# Substitutions in a minibinder against a cell division protein

The binder covered a largely helical surface of its target, a cell division protein, where a basic patch lay beside a nonpolar strip edged with glutamates. Every structure and outcome here reflects a computed view of the interface, not a laboratory measurement.

Target sequence: MTTTELEAFFGTPNKAADFFGVSPEAFYQWRKRPGGLIPKGRAAEAEIRTKGKLVFRPELYNKISRSAA

Starting binder, 76 residues: SNEELEEELSELAREFLGFDEDDVAQLREWLRRGDYEFVITVFLSLYVKLARKDPEKAKEFLEKFKEIIEEAIKNN

Predicted complex (target, then binder):
């Protein structure tokens, strides 16, 4: 789940950050992650809370398992 | 004991669920707030996805998760 996908779904980065209860700066740091992928637990949270309207795709994260942990 | 549970769940999530430092920080926050039902829901949602790709690893995850929960119950 990318920050770009979340911005499109929620309309703005600030609204996406508000959804997760994080600062806009924390959301901005997610944009810098490899592929713009948000933390895996947050992606799972978003899928659960949106009742599947946002979908967690675990295959996107398998290619980034090296030192990103 | 809460610190031990937090660390054990963090290590489980790192090893099996691919949690990085940001994921672990969020997990710790959920646990400190007492959001245990939500943590369980997140872990089981990710378990279902793991089980579709690597059933043997998913089985090992569940066995370790059970051990952590049993130890937490025993120490309460």
């Amino acid at each position: 789940m990318t920050t770009t996908e979340l911005e499109a779904f929620f309309g703005t980065p600030n609204k996406a950050a508000d959804f997760f209860g994080v600062s806009p700066e924390a959301f901005y740091q997610w944009r810098k992650r490899p592929g713009g992928l948000i933390p895996k637990g947050r992606a799972a949270e978003a899928e659960i809370r949106t009742k599947g309207k946002l979908v967690f795709r675990p295959e996107l994260y398998n290619k980034i398992s090296r030192s990103a942990a | 004991s809460n610190e031990e549970l937090e660390e054990e769940l963090s290590e489980l999530a790192r090893e099996f669920l691919g949690f990085d430092e940001d994921d672990v920080a969020q997990l710790r926050e959920w646990l400190r707030r007492g959001d245990y039902e939500f943590v369980i829901t997140v872990f089981l949602s990710l378990y279902v996805k793991l089980a579709r790709k690597d059933p043997e690893k998913a089985k090992e995850f569940l066995e370790k998760f059970k051990e952590i929960i049993e130890e937490a119950i025993k120490n309460n």

At the basic patch, binder Asp20 and Asp22 formed salt bridges with target Arg33, while binder Asp23 and Gln26 lay against target Lys40 and Arg42, respectively. The binder's third helix covered target Ala44, Ile48 and Phe56 and reached the flanking Glu45 and Glu47. Each candidate was made from, and compared with, the baseline, meaning the best design up to that point.

## The surface around target Arg42 and Glu45

Predicted binding after D20E/W30N was worse than that of the baseline. The candidate could not be placed reliably on the target. Binder Asp20 had paired with target Arg33, and binder Trp30 had rested on target Glu45, so disturbing either contact may have been responsible.

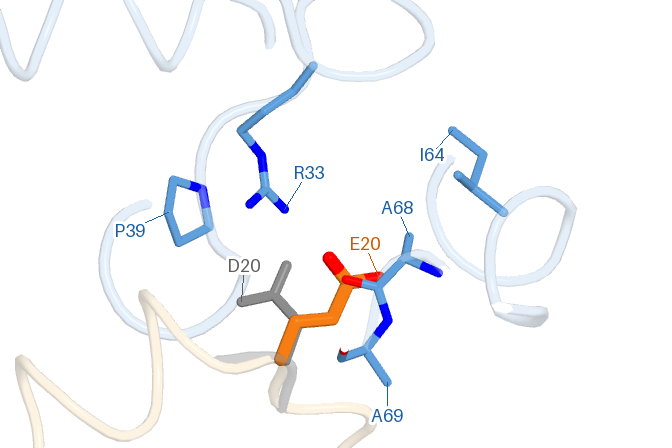
D20E overlaid on the earlier pose, with the old side chain in gray, the new one in orange and target residues, including Arg33 and Pro39, in blue. Throughout, dashed lines are the polar contacts of just the one model drawn; a bond that most other predictions lack is treated as absent in the text.

With Q26E/W30M, contact with the target was expected to strengthen, and this candidate became the baseline. Binder Gln26 had hydrogen-bonded to target Arg42, whereas Glu26 formed a salt bridge with it and also lay against target Trp30 and Pro39. Binder Met30 leaned on target Arg42 rather than Glu45, and binder Asp23 gained a salt bridge to target Lys40. Better charge matching with the basic patch probably helped, although the substitutions were not tested separately.

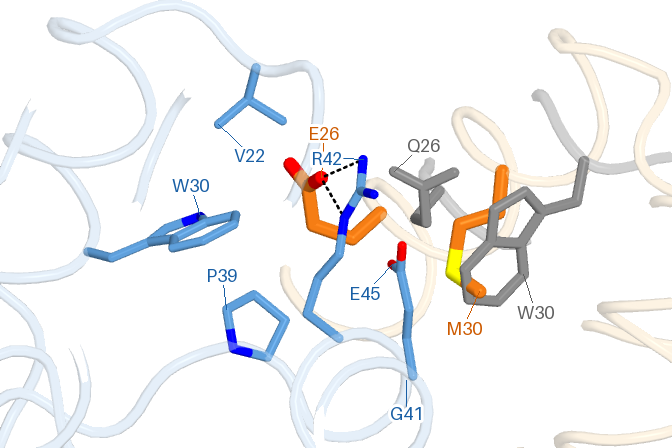
Q26E/W30M with target Trp30, Pro39, Arg42 and Glu45.

By the model's reckoning, the F38M variant was a stronger binder than the baseline, and it was carried forward. Binder Met38 touched the same target residues as the phenylalanine had: Glu45, Ile48 and Arg49. Nearby, binder Val42 came into contact with target Ala44 and Glu45, suggesting that a flexible chain let the helix settle more closely than a rigid ring did.

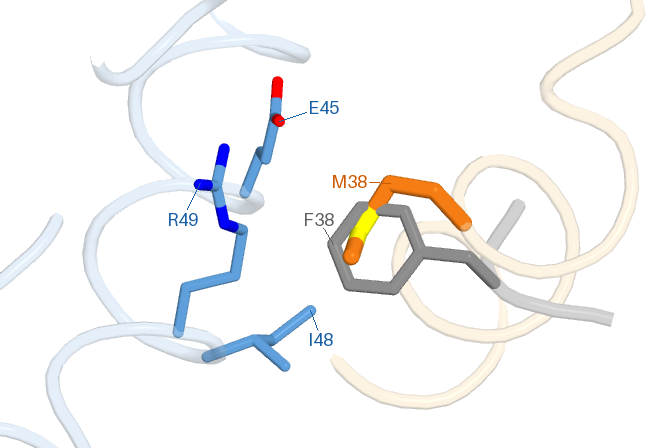
F38M with target Glu45, Ile48 and Arg49.

After E26R, the binder was predicted to bind more loosely. Binder Arg26 found a salt bridge with target Glu45, but it set a positive charge beside target Arg42, the glutamate's former partner. Binder Phe19 and Asp23 also lost their packing and salt bridge, respectively, with target Lys40. The new ion pair apparently did not make up for these costs.

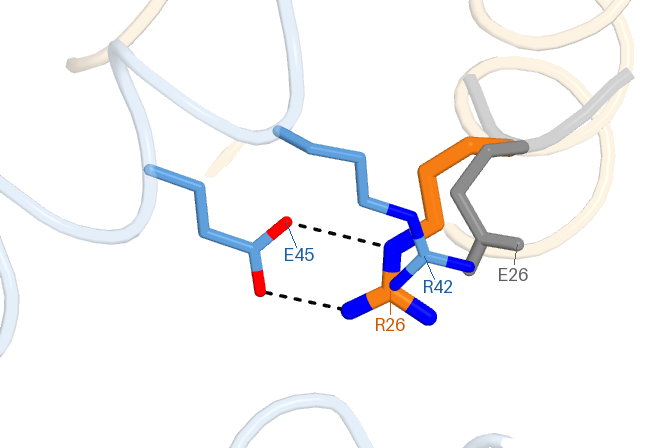
E26R with target Arg42 and Glu45, the earlier binder overlaid on the new pose.

## The third helix and its surroundings

Computed binding after A13G/A51K was better than that of the baseline, and both substitutions were kept. Neither binder position made steady contact with the target before or after. Target Gly41 now met binder Val42 instead of binder Phe19, which may reflect a small change in seating, but the contacts did not clearly explain the gain.

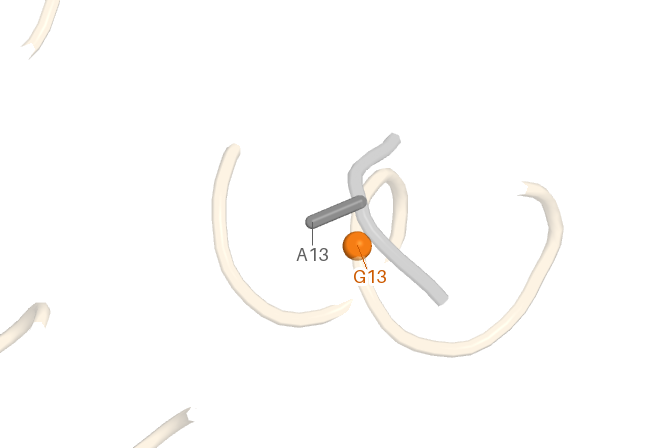
A13G, with no target residue near enough to be drawn.

When V42S was applied, the modelled interaction weakened greatly. Binder Val42 had sat against target Gly41, Ala44 and Glu45, whereas serine only grazed them, and binder Met38 lost contact with target Ile48. Glycine and alanine leave a shallow hollow on a helix, which a small polar side chain probably filled poorly.

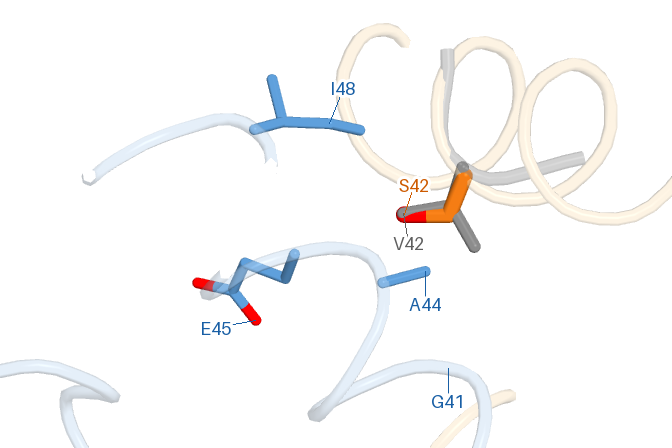
V42S with target Gly41, Ala44, Glu45 and Ile48.

The model rated K49Y/K53E a far weaker binder than the baseline. Binder Lys49 had formed a salt bridge with target Glu47, hydrogen-bonded to the backbone of target Phe56 and lain along Phe56 and Pro58. Tyrosine only rested against target Pro58 and Ile64, and the pose shifted. Binder position 53 had no steady contact in either design, which pointed to the loss of Lys49 as the likelier cause.

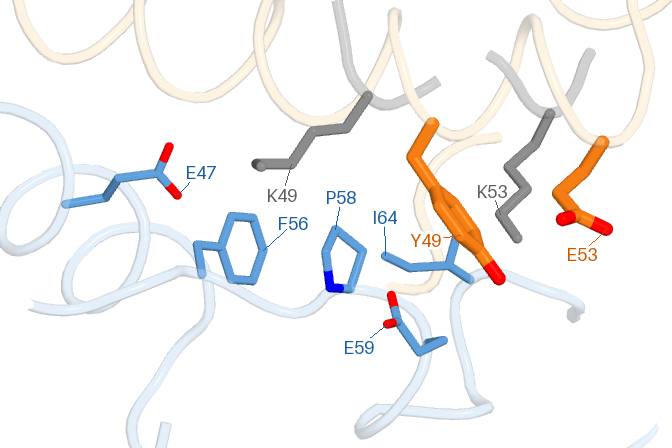
K49Y/K53E with target Glu47, Phe56, Pro58, Glu59 and Ile64.

After S45T, the binder was expected to hold the target more loosely. Binder Ser45 had brushed target Glu47 and Ile48, and threonine made similarly faint contact with target Ala44 and Ile48. Binder Met30 gained contact with target Glu45, so the contacts offered no clear reason for the decline.

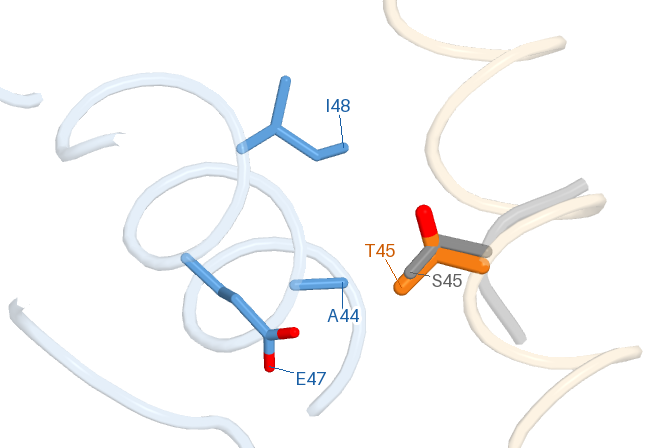
S45T with target Ala44, Glu47 and Ile48.

## The basic patch and neighboring positions

Predicted binding after E26Q/V42T was far worse than that of the baseline, and no reliable pose emerged. Glutamine removed the binder's charge opposite target Arg42, while threonine put a hydroxyl in place of a valine methyl near target Gly41 and Ala44. Either change could have been costly, and their effects could not be separated.

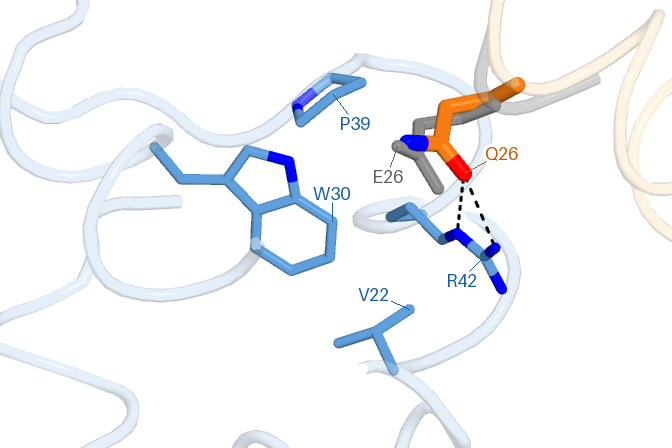
E26Q with target Val22, Trp30, Pro39 and Arg42.

With F16Y, contact with the target was expected to persist about unchanged. Neither phenylalanine nor tyrosine at this position in the binder's first helix touched the target steadily, so the added hydroxyl presumably had little to act on. The baseline retained Phe16.

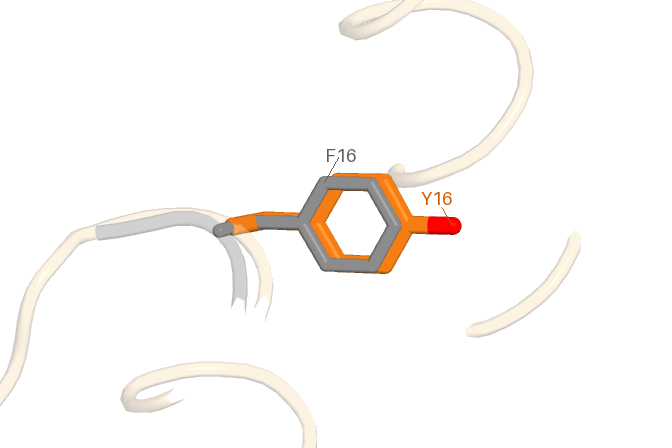
F16Y, with no target residue close enough to show.

By the model's reckoning, F19Q/D23Y was a much weaker binder than the baseline, and its placement was uncertain. Both original binder residues had engaged target Lys40: Phe19 through packing, and Asp23 through packing, a salt bridge and a hydrogen bond to its backbone. Removing the nonpolar ring and the carboxylate together probably undid that arrangement.

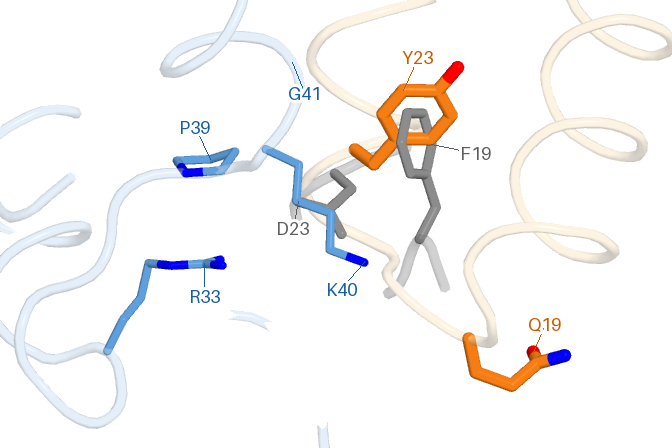
F19Q/D23Y with target Arg33, Pro39, Lys40 and Gly41.

After E26Q/M30W, the binder was predicted to bind far more loosely, with no dependable pose. The reversion removed binder Glu26 and Met30 from around target Arg42, supporting the value of that pair. The starting design had docked with Gln26 and Trp30, however, so the contacts did not fully account for the size of the loss.

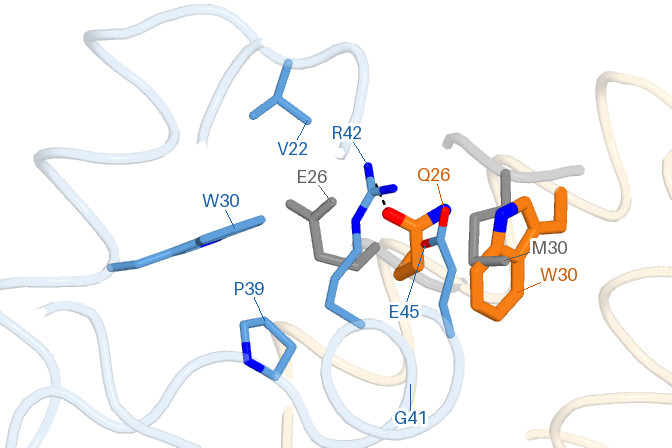
E26Q/M30W with target Trp30, Pro39, Arg42 and Glu45.

## The charged sites at target Glu47 and Arg42

Computed binding after K49Y alone was far worse than that of the baseline. Binder Tyr49 again lay on target Pro58 and Ile64 in a shifted pose, without the lysine's bonds to target Glu47 and Phe56. Farther away, binder Glu26 lost target Trp30 and binder Met38 lost target Ile48. This substitution was thus damaging without K53E, and Lys49 appeared to help hold the whole interface in register.

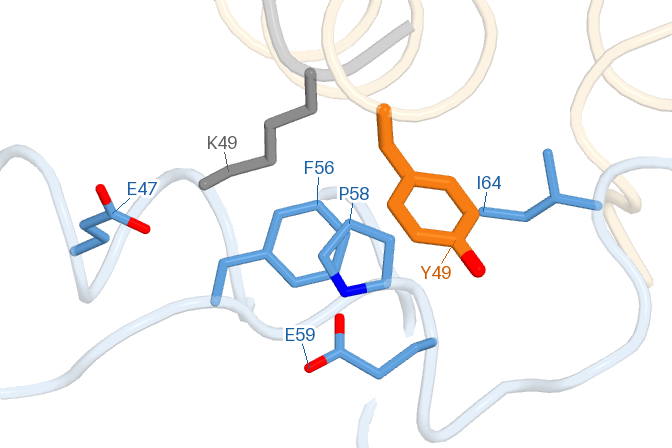
K49Y with target Glu47, Phe56, Pro58 and Ile64.

When E26N was applied, the modelled interaction weakened sharply. Binder Asn26 hydrogen-bonded to target Arg42 but lacked the glutamate's salt bridge and its contacts with target Trp30 and Pro39. The salt bridge between binder Asp23 and target Lys40 also disappeared. Both charge and reach seemed to matter at position 26.

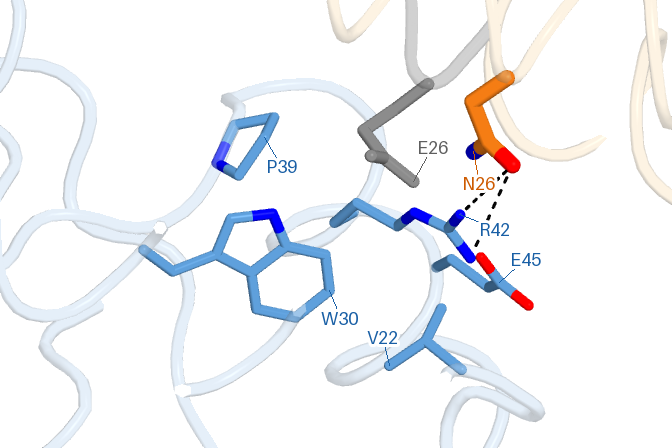
E26N with target Trp30, Pro39, Arg42 and Glu45.

The model judged K49Y/E63K a far weaker binder than the baseline. Binder position 63, in the fourth helix, made no steady target contact with either charge. Binder Tyr49 met target Pro58, Glu59 and Ile64, and the pose moved once more. New contacts from binder Met30 and Leu46 apparently could not replace the polar bonds of Lys49.

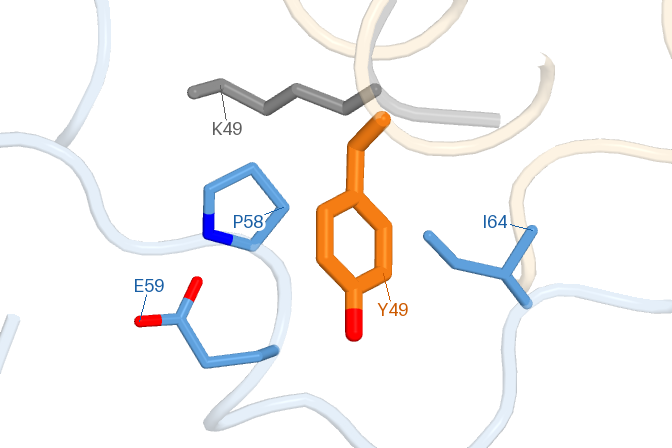
K49Y with target Pro58, Glu59 and Ile64, the earlier binder overlaid on the new pose.

## The loop contacts and the target's central helix

After D20E/E29D, the binder was expected to bind more loosely. At binder position 20, the longer glutamate paired with target Arg66 instead of target Arg33. Binder Asp29 formed a salt bridge with target Arg42, which Glu29 had only grazed. However, binder Asp23 lost its salt bridge to target Lys40 and binder Val42 lost target Gly41, so the new ion pairs may have come at the expense of more useful contacts.

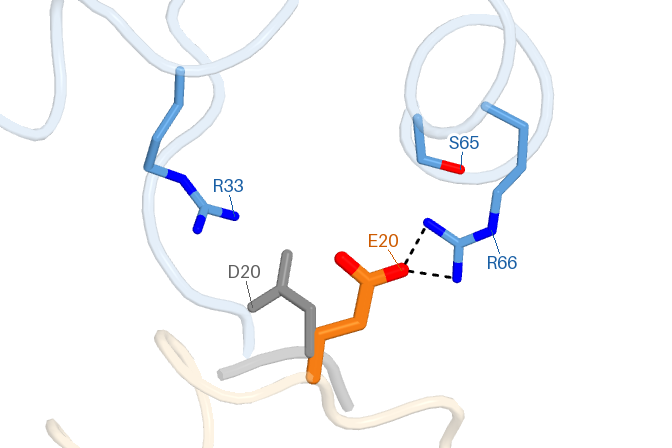
D20E with target Arg33, Ser65 and Arg66.

Predicted binding after F19K/V42A was far worse than that of the baseline, and the complex could not be modelled with confidence. Lysine brought a positive charge to where binder Phe19 had touched target Lys40. Alanine shortened the binder side chain that had covered target Gly41, Ala44 and Glu45. Repulsion and lost packing were both plausible causes.

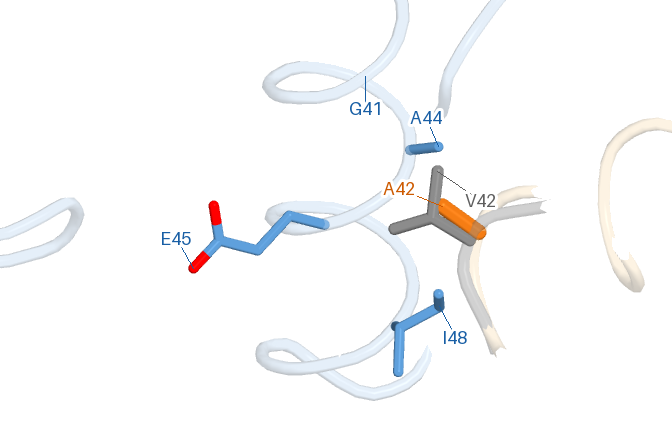
V42A overlaid on the earlier pose, with target Gly41, Ala44, Glu45 and Ile48.

With R33Y/M38K, contact with the target was expected to weaken. Binder Arg33 had hydrogen-bonded to the backbone of target Gly21, despite lying near the like-charged target Arg42, and tyrosine made no steady contact. Binder Lys38 paired with target Glu45 but sat close to target Arg42 and Arg49, without the methionine's packing on Ile48 and Arg49. Lost contacts and fresh repulsion may together have outweighed that salt bridge.

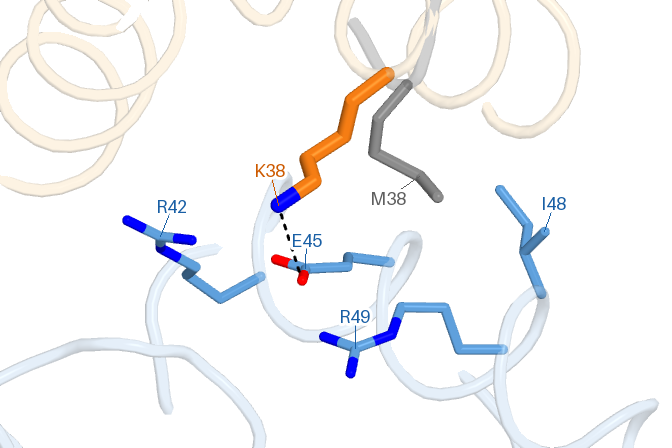
M38K with target Arg42, Glu45, Ile48 and Arg49.

By the model's reckoning, V42Q was a much weaker binder than the baseline, and it yielded no trustworthy pose. Glutamine is longer and more polar than the binder's valine, which had fitted against target Gly41, Ala44 and Glu45. Together with the serine result, this suggested a site suited to a compact nonpolar side chain.

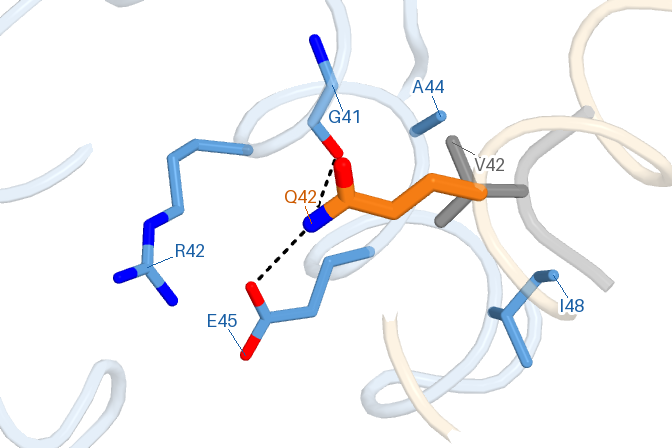
V42Q with target Gly41, Arg42, Ala44, Glu45 and Ile48.

## The whole interface

The best design carried A13G/Q26E/W30M/F38M/A51K. It was predicted to bind far better than the starting design, and its interface was modelled with confidence.

Final sequence: SNEELEEELSELGREFLGFDEDDVAELREMLRRGDYEMVITVFLSLYVKLKRKDPEKAKEFLEKFKEIIEEAIKNN

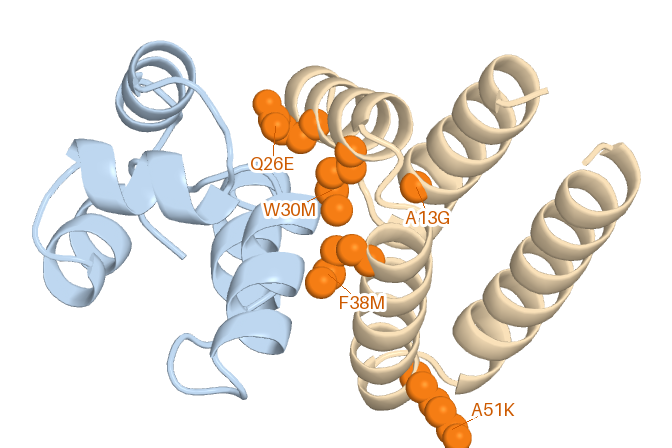
The final complex, with the target in pale blue, the binder in pale orange and side chains that differ from the start as orange spheres.

At the basic patch, the predictions favored an acidic binder face: Asp20 and Asp22 opposite target Arg33, Asp23 opposite target Lys40, and Glu26 opposite target Arg42. Binder Phe19 and Met30 added nonpolar packing beside these pairs. Most of these positions changed only in combination, and Asp22 not at all, so the evidence was firmest for glutamate at position 26.

Along the binder's third helix, the predictions favored flexible, nonpolar Met38 over target Ile48, compact Val42 against target Gly41 and Ala44, and Lys49 linking target Glu47 with the Phe56 backbone. Binder Thr41 and Leu46 completed that face but were not varied. The changes to avoid, on this computed evidence, were a positive or short neutral residue at binder position 26, a polar residue at 42 and tyrosine at 49. A new salt bridge did not improve predicted binding in candidates that gave up these neighboring contacts or their packing to form it.